The target is a transmembrane protein from Paraburkholderia, or possibly one domain of it.

Target sequence: MRLSVSVYRLSGLMFRLAFYLASYLASRLFPFVHAFRRHASRAASSGAGTVLRSAACVAVTGAALIACSPTYDWRTVANDAQGYSVDLPAKPSNDERQIDIAGTPMKMAMQIAEADHTVFAVGSVTLPSDDPQVQRAALEFLRAGLARNLGATPDAHATQIPLAAGGQVPGIEMTFSGKAGANQEPRTMHARLVARGRHVYQAAIIGSKNPAPEQIDQFFQSFKLD

Starting nanobody, numbered sequentially along the chain: QVQLQESGGGLVQAGGSLRLSCTYSGQTTSLLVVGWFRQAPGKERETVATIIIAFGGTQYADAVKGRFTISRDNAKDTVYLEMNSLKPEDTAVYYCASGNNLDRSDGYLNWGQGTQVTVSS

Modelled complex:
Amino acid sequence: MRLSVSVYRLSGLMFRLAFYLASYLASRLFPFVHAFRRHASRAASSGAGTVLRSAACVAVTGAALIACSPTYDWRTVANDAQGYSVDLPAKPSNDERQIDIAGTPMKMAMQIAEADHTVFAVGSVTLPSDDPQVQRAALEFLRAGLARNLGATPDAHATQIPLAAGGQVPGIEMTFSGKAGANQEPRTMHARLVARGRHVYQAAIIGSKNPAPEQIDQFFQSFKLD
Amino acid sequence: QVQLQESGGGLVQAGGSLRLSCTYSGQTTSLLVVGWFRQAPGKERETVATIIIAFGGTQYADAVKGRFTISRDNAKDTVYLEMNSLKPEDTAVYYCASGNNLDRSDGYLNWGQGTQVTVSS
């Protein structure tokens, strides 16, 4: 019942249904076999019957291969409104809402993708000004929120965030891998925090286990500010 | 995966108040957003309120703005829905769910069992 288990998950139905051509495969293939047999009998008076069988096999194999998507389906996402670009491992979802930083309402925009049970996200807080004190308050708010969500104190150290035009700006890198929270669950986090102009950004990978280093590198090396 | 459990449903008179609780457990590091949803008999499930666990940012359906408040207590791994000025139209099964997307039908992957709220006139 491998195919029946996959049908049980309704999310992503379009690509799953393409894969599940098969739980009803006999009925789908049955009409296909009938059409192929009629074609083969017409072609039997020539050598074309072997070509039709070969073409049919290739077509079926090709369709099955097209239905598969990679676990990490990386694409570049340009966010001109928030002033960054990044690679994400799936089609992002978007979220925008108000947050309150030290009594001041600010807009937070997020782009979120999930792959292999791991969340890849970029958040941008639009600040009321580019005053360094405002930037620092928003940076601390994001740092504290990520640490609170983690339920542990991550390791933190300086890093550099590339600019699209060349050069870089200083930021904060935060990492954790271990057990955390009230239930001491396995948790991992990799994050970069940076201020630029009237924005404070977070780029984060959050999950229960680390992705392969190449996936971590793909995300963070692609994260650039305008 | 994340597991969610609702409590606090019941019968209340119109104009009354009720607080729902949603306790979550499991692999909560993938838990970015928790939301309350409701489904009245014969109607489609609809969003009521959502919160970003890490930052406390909230969103509300228009029908509940000013009457309902979503909040979180990260020390207890719990999200609350405080419902005030209840109306008979608020009668529904209320669900807690979690995910990483508010605008996609497949963005909420973990759902609780639901709790009945009945508002009598």

Every structure and every effect described here is a computer prediction, with nothing measured in a lab.

## Trial 1: D106->G

Swapping D106->G in the nanobody's CDR3 is predicted to diminish binding. D106 has no steady contact with the target, and the variant cannot be placed with confidence, so contacts don't explain the loss. Glycine may make the loop too flexible. The starting design remains the reference, the best design so far.

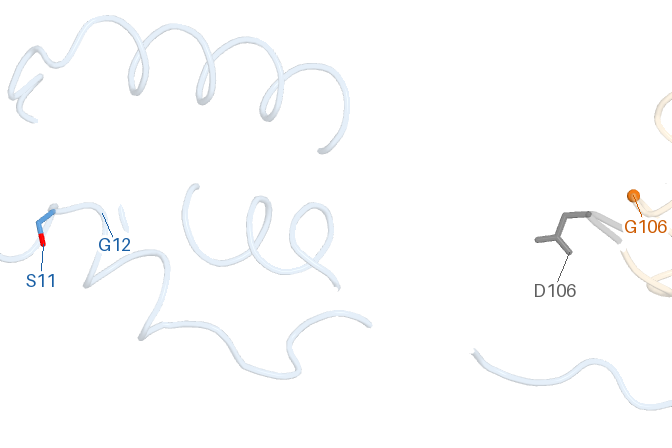
D106->G with target S11 and G12, showing the old side chain in gray, the new one in orange and target residues in blue. In every panel, a dashed line is a polar contact in that particular model; a bond that most other predictions lack is treated as absent in the text.

## Trial 2: F55->I and L109->D

With F55->I in CDR2 and L109->D in CDR3, predicted binding is sharply reduced. In the reference, F55 rests against target M108, L146 and Q202, while L109 has no lasting partner. The variant has no reliable pose to inspect. Isoleucine, which branches close to the backbone, may fit poorly where the ring sat, but this trial cannot separate the two swaps.

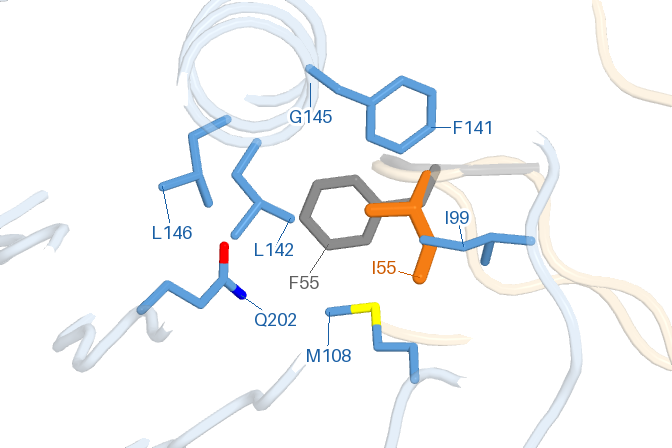
F55->I overlaid on the reference pose, near target M108, L146 and Q202.

## Trial 3: Positions 29, 54, 57 and 101

The combination of T29->L, A54->R, G57->S and N101->T scores far below the reference. T29, in CDR1, lies against target R187 and G207. The others are peripheral: A54 grazes target N149, G57 target R97 and Q98, and N101 target S93. No convincing complex emerges after the swaps. A long, charged arginine could crowd CDR2, though any of the four might be responsible.

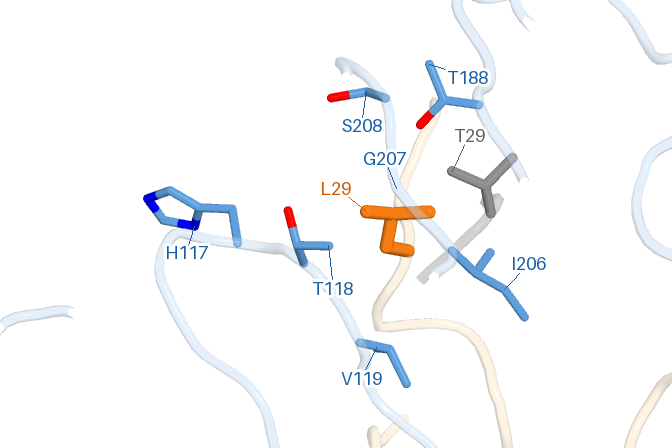
T29->L overlaid on the reference pose, with target T188, I206 and G207.

## Trial 4: Positions 29, 53, 55 and 57

Together, T29->R, I53->L, F55->M and G57->Q are predicted to be severely damaging. They put a positive charge at a position beside target R187 and replace the ring on target M108 and L146 with a flexible chain. I53 and G57 only brush the target beforehand. Charge repulsion and looser packing are plausible causes, but the new pose is too uncertain to confirm either.

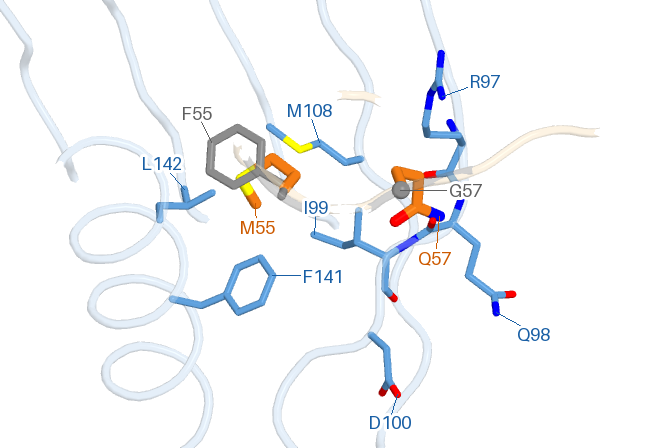
F55->M and G57->Q overlaid on the reference pose, near target R97, Q98, M108 and F141.

## Trial 5: Positions 29, 30, 55 and 58

Swapping T29->Y, S30->I, F55->L and T58->V is predicted to boost binding. Y29 keeps threonine's contacts with target R187 and G207 and extends to N149, L150, T188 and I206. Its backbone hydrogen-bonds to target E185, and its hydroxyl to the backbone of target T188. Tyrosine suits this mixed surface, offering a broad ring with a polar tip.

I30 settles against target G207, where serine had no steady contact. L55 retains only target M108 of phenylalanine's partners, and V58, like threonine, just skims target R97 and Q98. The visible gains are in CDR1, although no swap is isolated here. All four carry into the new reference.

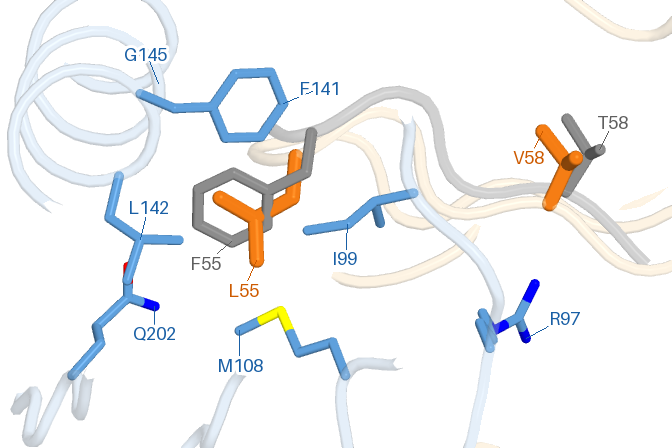
F55->L and T58->V with target R97, I99, M108 and Q202.

## Trial 6: Y29->T

After the reversal Y29->T, predicted affinity is much lower. Without the ring that spans target N149, L150, R187 and I206, the nanobody no longer finds a dependable pose. Threonine also has a hydroxyl, but is presumably too short to cover that patch or reach the backbone of target T188. This lone swap shows that the current reference depends on tyrosine, and Y29 stays.

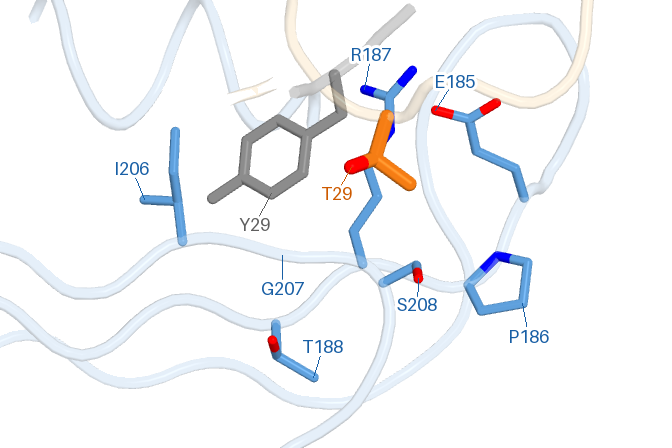
Y29->T overlaid on the reference pose, beside target E185, R187, T188 and I206.

## Trial 7: I52->V and L109->D

The pair I52->V and L109->D scores above the reference. In CDR2, V52 touches target R97 and M110 just as isoleucine did, and position 109 still has no steady partner. The differences lie elsewhere. Binder L55 gains target A121 and Q202, binder R72 hydrogen-bonds to the backbone of target G145, and binder Q59 loses its bond to the backbone of target E96.

The smaller valine may let CDR2 sit closer, though D109 could contribute indirectly. Both swaps are kept. Since L109->D also appears in trial 2, F55->I becomes the likelier cause of that loss.

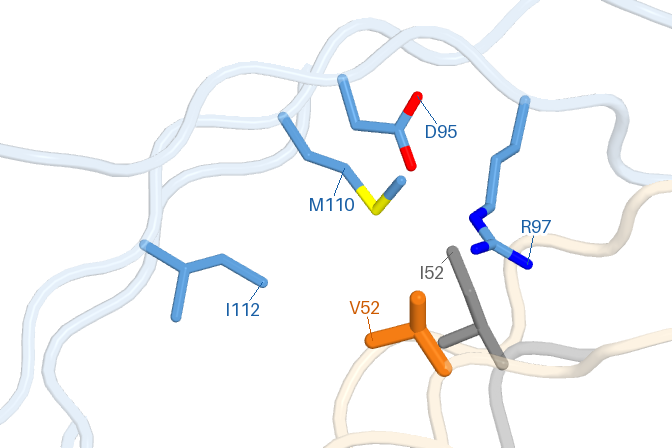
I52->V with target D95, R97, M110 and I112.

## Trial 8: I53->P

On its own, I53->P in CDR2 is predicted to be advantageous. Both side chains merely graze target N149, so their direct contacts don't account for the gain. Proline restricts the backbone and may hold the loop in a useful shape.

In the resulting design, binder L55 nestles among target M110, I112, A121 and Q202, with a hydrogen bond from its backbone to Q202. Binder V58 pairs backbone to backbone with target Q98. P53 joins the reference.

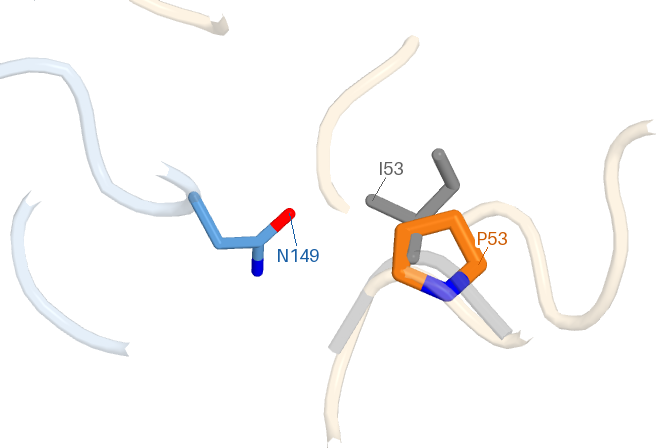
I53->P next to target N149.

## Trial 9: Positions 30, 55, 58 and 103

With I30->M, L55->V, V58->T and D103->S, predicted binding is greatly reduced. Three of these disturb established contacts: I30 with target G207, L55 with the patch around target M110 and A121, and V58 with target Q98. D103 only skirts target S93 and N94. The variant's placement is uncertain, so blame is hard to assign. Valine may lack leucine's reach, and it branches near the backbone like the isoleucine tried at 55.

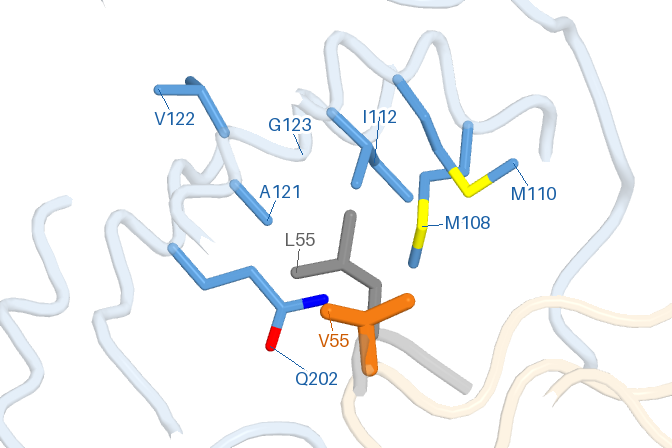
L55->V overlaid on the reference pose, among target M110, I112, A121 and Q202.

## Trial 10: L32->N

The single CDR1 swap L32->N is predicted to diminish binding heavily. L32 makes a hydrophobic contact with target I112, which binder L55 and L102 also touch, and no trustworthy pose remains with asparagine. The two side chains are similar in size, so polarity is the likely problem: an amide would give up water here without finding good hydrogen-bond partners.

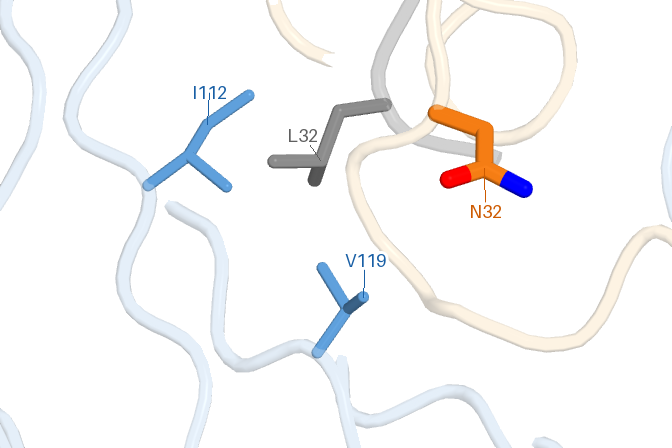
L32->N overlaid on the reference pose, with target I112 and V119.

## Trial 11: A54->T and L55->R

A design carrying A54->T and L55->R scores far below the reference. The nanobody adopts a different pose. R55 abandons leucine's partners and forms a salt bridge with target E114, while T54 meets target I112 instead of lightly touching L146, N149 and I206 as alanine did. The largely nonpolar site probably cannot accommodate arginine's charge, and the new salt bridge does not appear to repay what is lost.

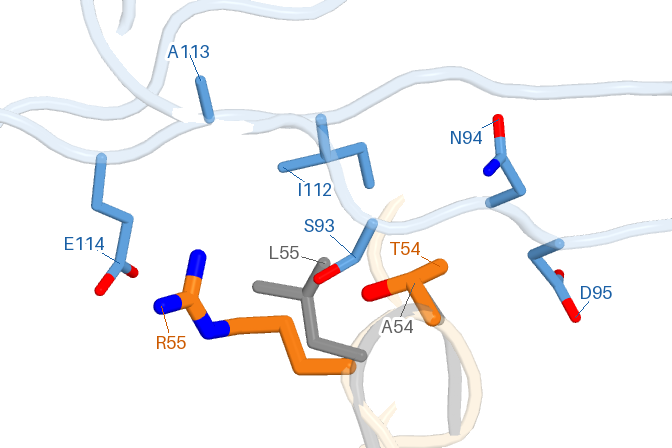
L55->R and A54->T near target D95, I112 and E114, with the old binder overlaid on the new pose.

## Trial 12: G56->F

Introducing G56->F in CDR2 leaves predicted affinity far lower. Glycine hardly touches target Q98 and I99, whereas phenylalanine finds target F141, G145 and L146. That looks like a good hydrophobic match, but the pose shifts. Binder Y29 and T50 lose their backbone hydrogen bonds to target E185 and R97 respectively, and L55 loses target A121. Making room for the ring seems to pull the nanobody off better contacts.

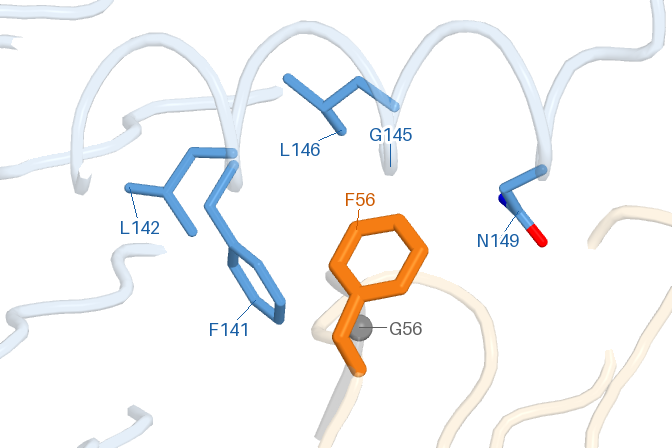
G56->F with target F141, G145 and L146.

## Trial 13: V33->T

V33->T is predicted to be highly damaging. Valine and threonine have nearly the same shape, and each makes only glancing contact with target R97. Elsewhere, binder Q59 regains its bond to the backbone of target E96, while binder Y60 loses contact with target Q98. These small changes don't explain so large a drop. V33 may support the nanobody's own loops in a way that a polar side chain cannot.

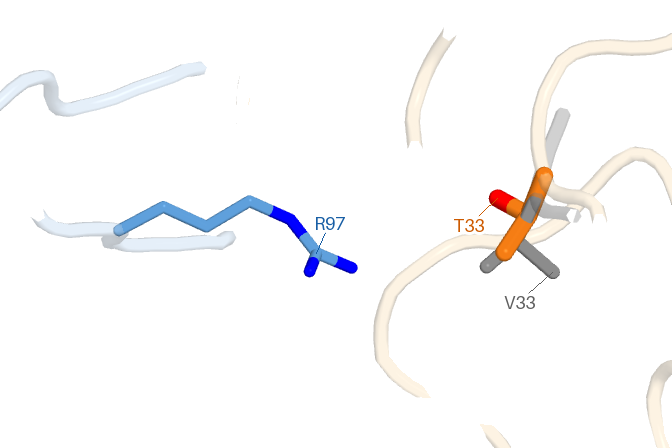
V33->T beside target R97.

## Trial 14: Positions 55, 58, 102 and 103

When L55->P, V58->Q, L102->F and D103->N are combined, predicted binding is steeply reduced. P55 sits on target I99, M108 and F141, away from leucine's site, and Q58 loses the pairing with target Q98. F102 keeps target I112 but trades S93 for D95 and M110, while N103 has no steady partner.

Binder G26 and D77 pick up target E185 and G181 respectively. However, Y29 loses its bond to target T188, T50 loses its bonds to target R97, and binder R104 approaches that same positively charged arginine. The damage probably reflects this broad rearrangement, which cannot be pinned on one swap.

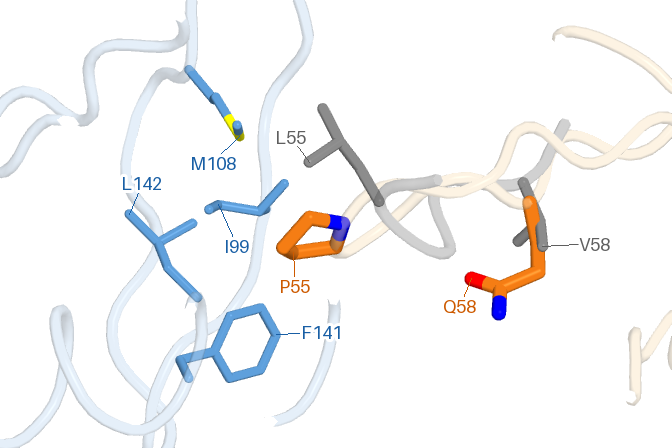
L55->P and V58->Q near target I99, M108 and F141, with the old binder overlaid on the new pose.

## What the target wants

The best design is the reference from trial 8, with predicted binding far above the start. It carries T29->Y, S30->I, I52->V, I53->P, F55->L, T58->V and L109->D.

Final sequence: QVQLQESGGGLVQAGGSLRLSCTYSGQTYILLVVGWFRQAPGKERETVATIVPALGGVQYADAVKGRFTISRDNAKDTVYLEMNSLKPEDTAVYYCASGNNLDRSDGYDNWGQGTQVTVSS

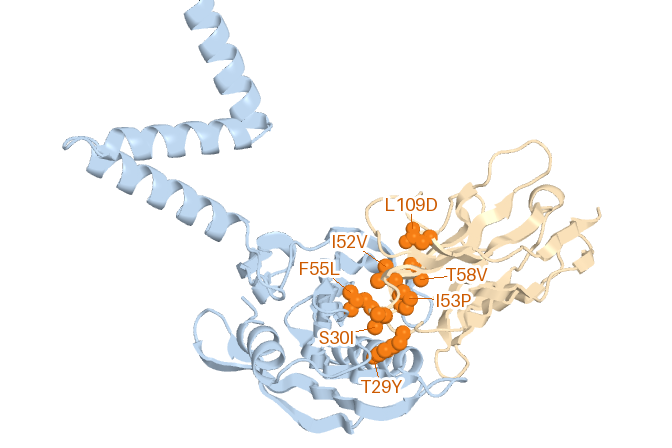
The final complex, with the target in pale blue, the nanobody in pale orange and side chains changed from the start as orange spheres.

The predictions favor tyrosine at binder position 29, covering target N149, L150, R187 and I206 while bonding to the T188 backbone. They also favor nonpolar side chains around target I112, supplied by binder L32, L55 and L102. Of these, only L32 is tested alone. Leucine looks best at 55, though every alternative there comes with other swaps.

In CDR2, the predictions favor proline at 53 and glycine over a bulky ring at 56, with T50, V52 and V58 holding target R97 and Q98. Framework residues add untested contacts, including binder N74's hydrogen bonds to target N149 and binder D77's salt bridge to target R187.

The predictions argue against polar replacements at 32 and 33, a short side chain at 29, and probably charge, proline or branching near the backbone at 55. They also disfavor new contacts that come at the cost of moving the nanobody off its existing ones.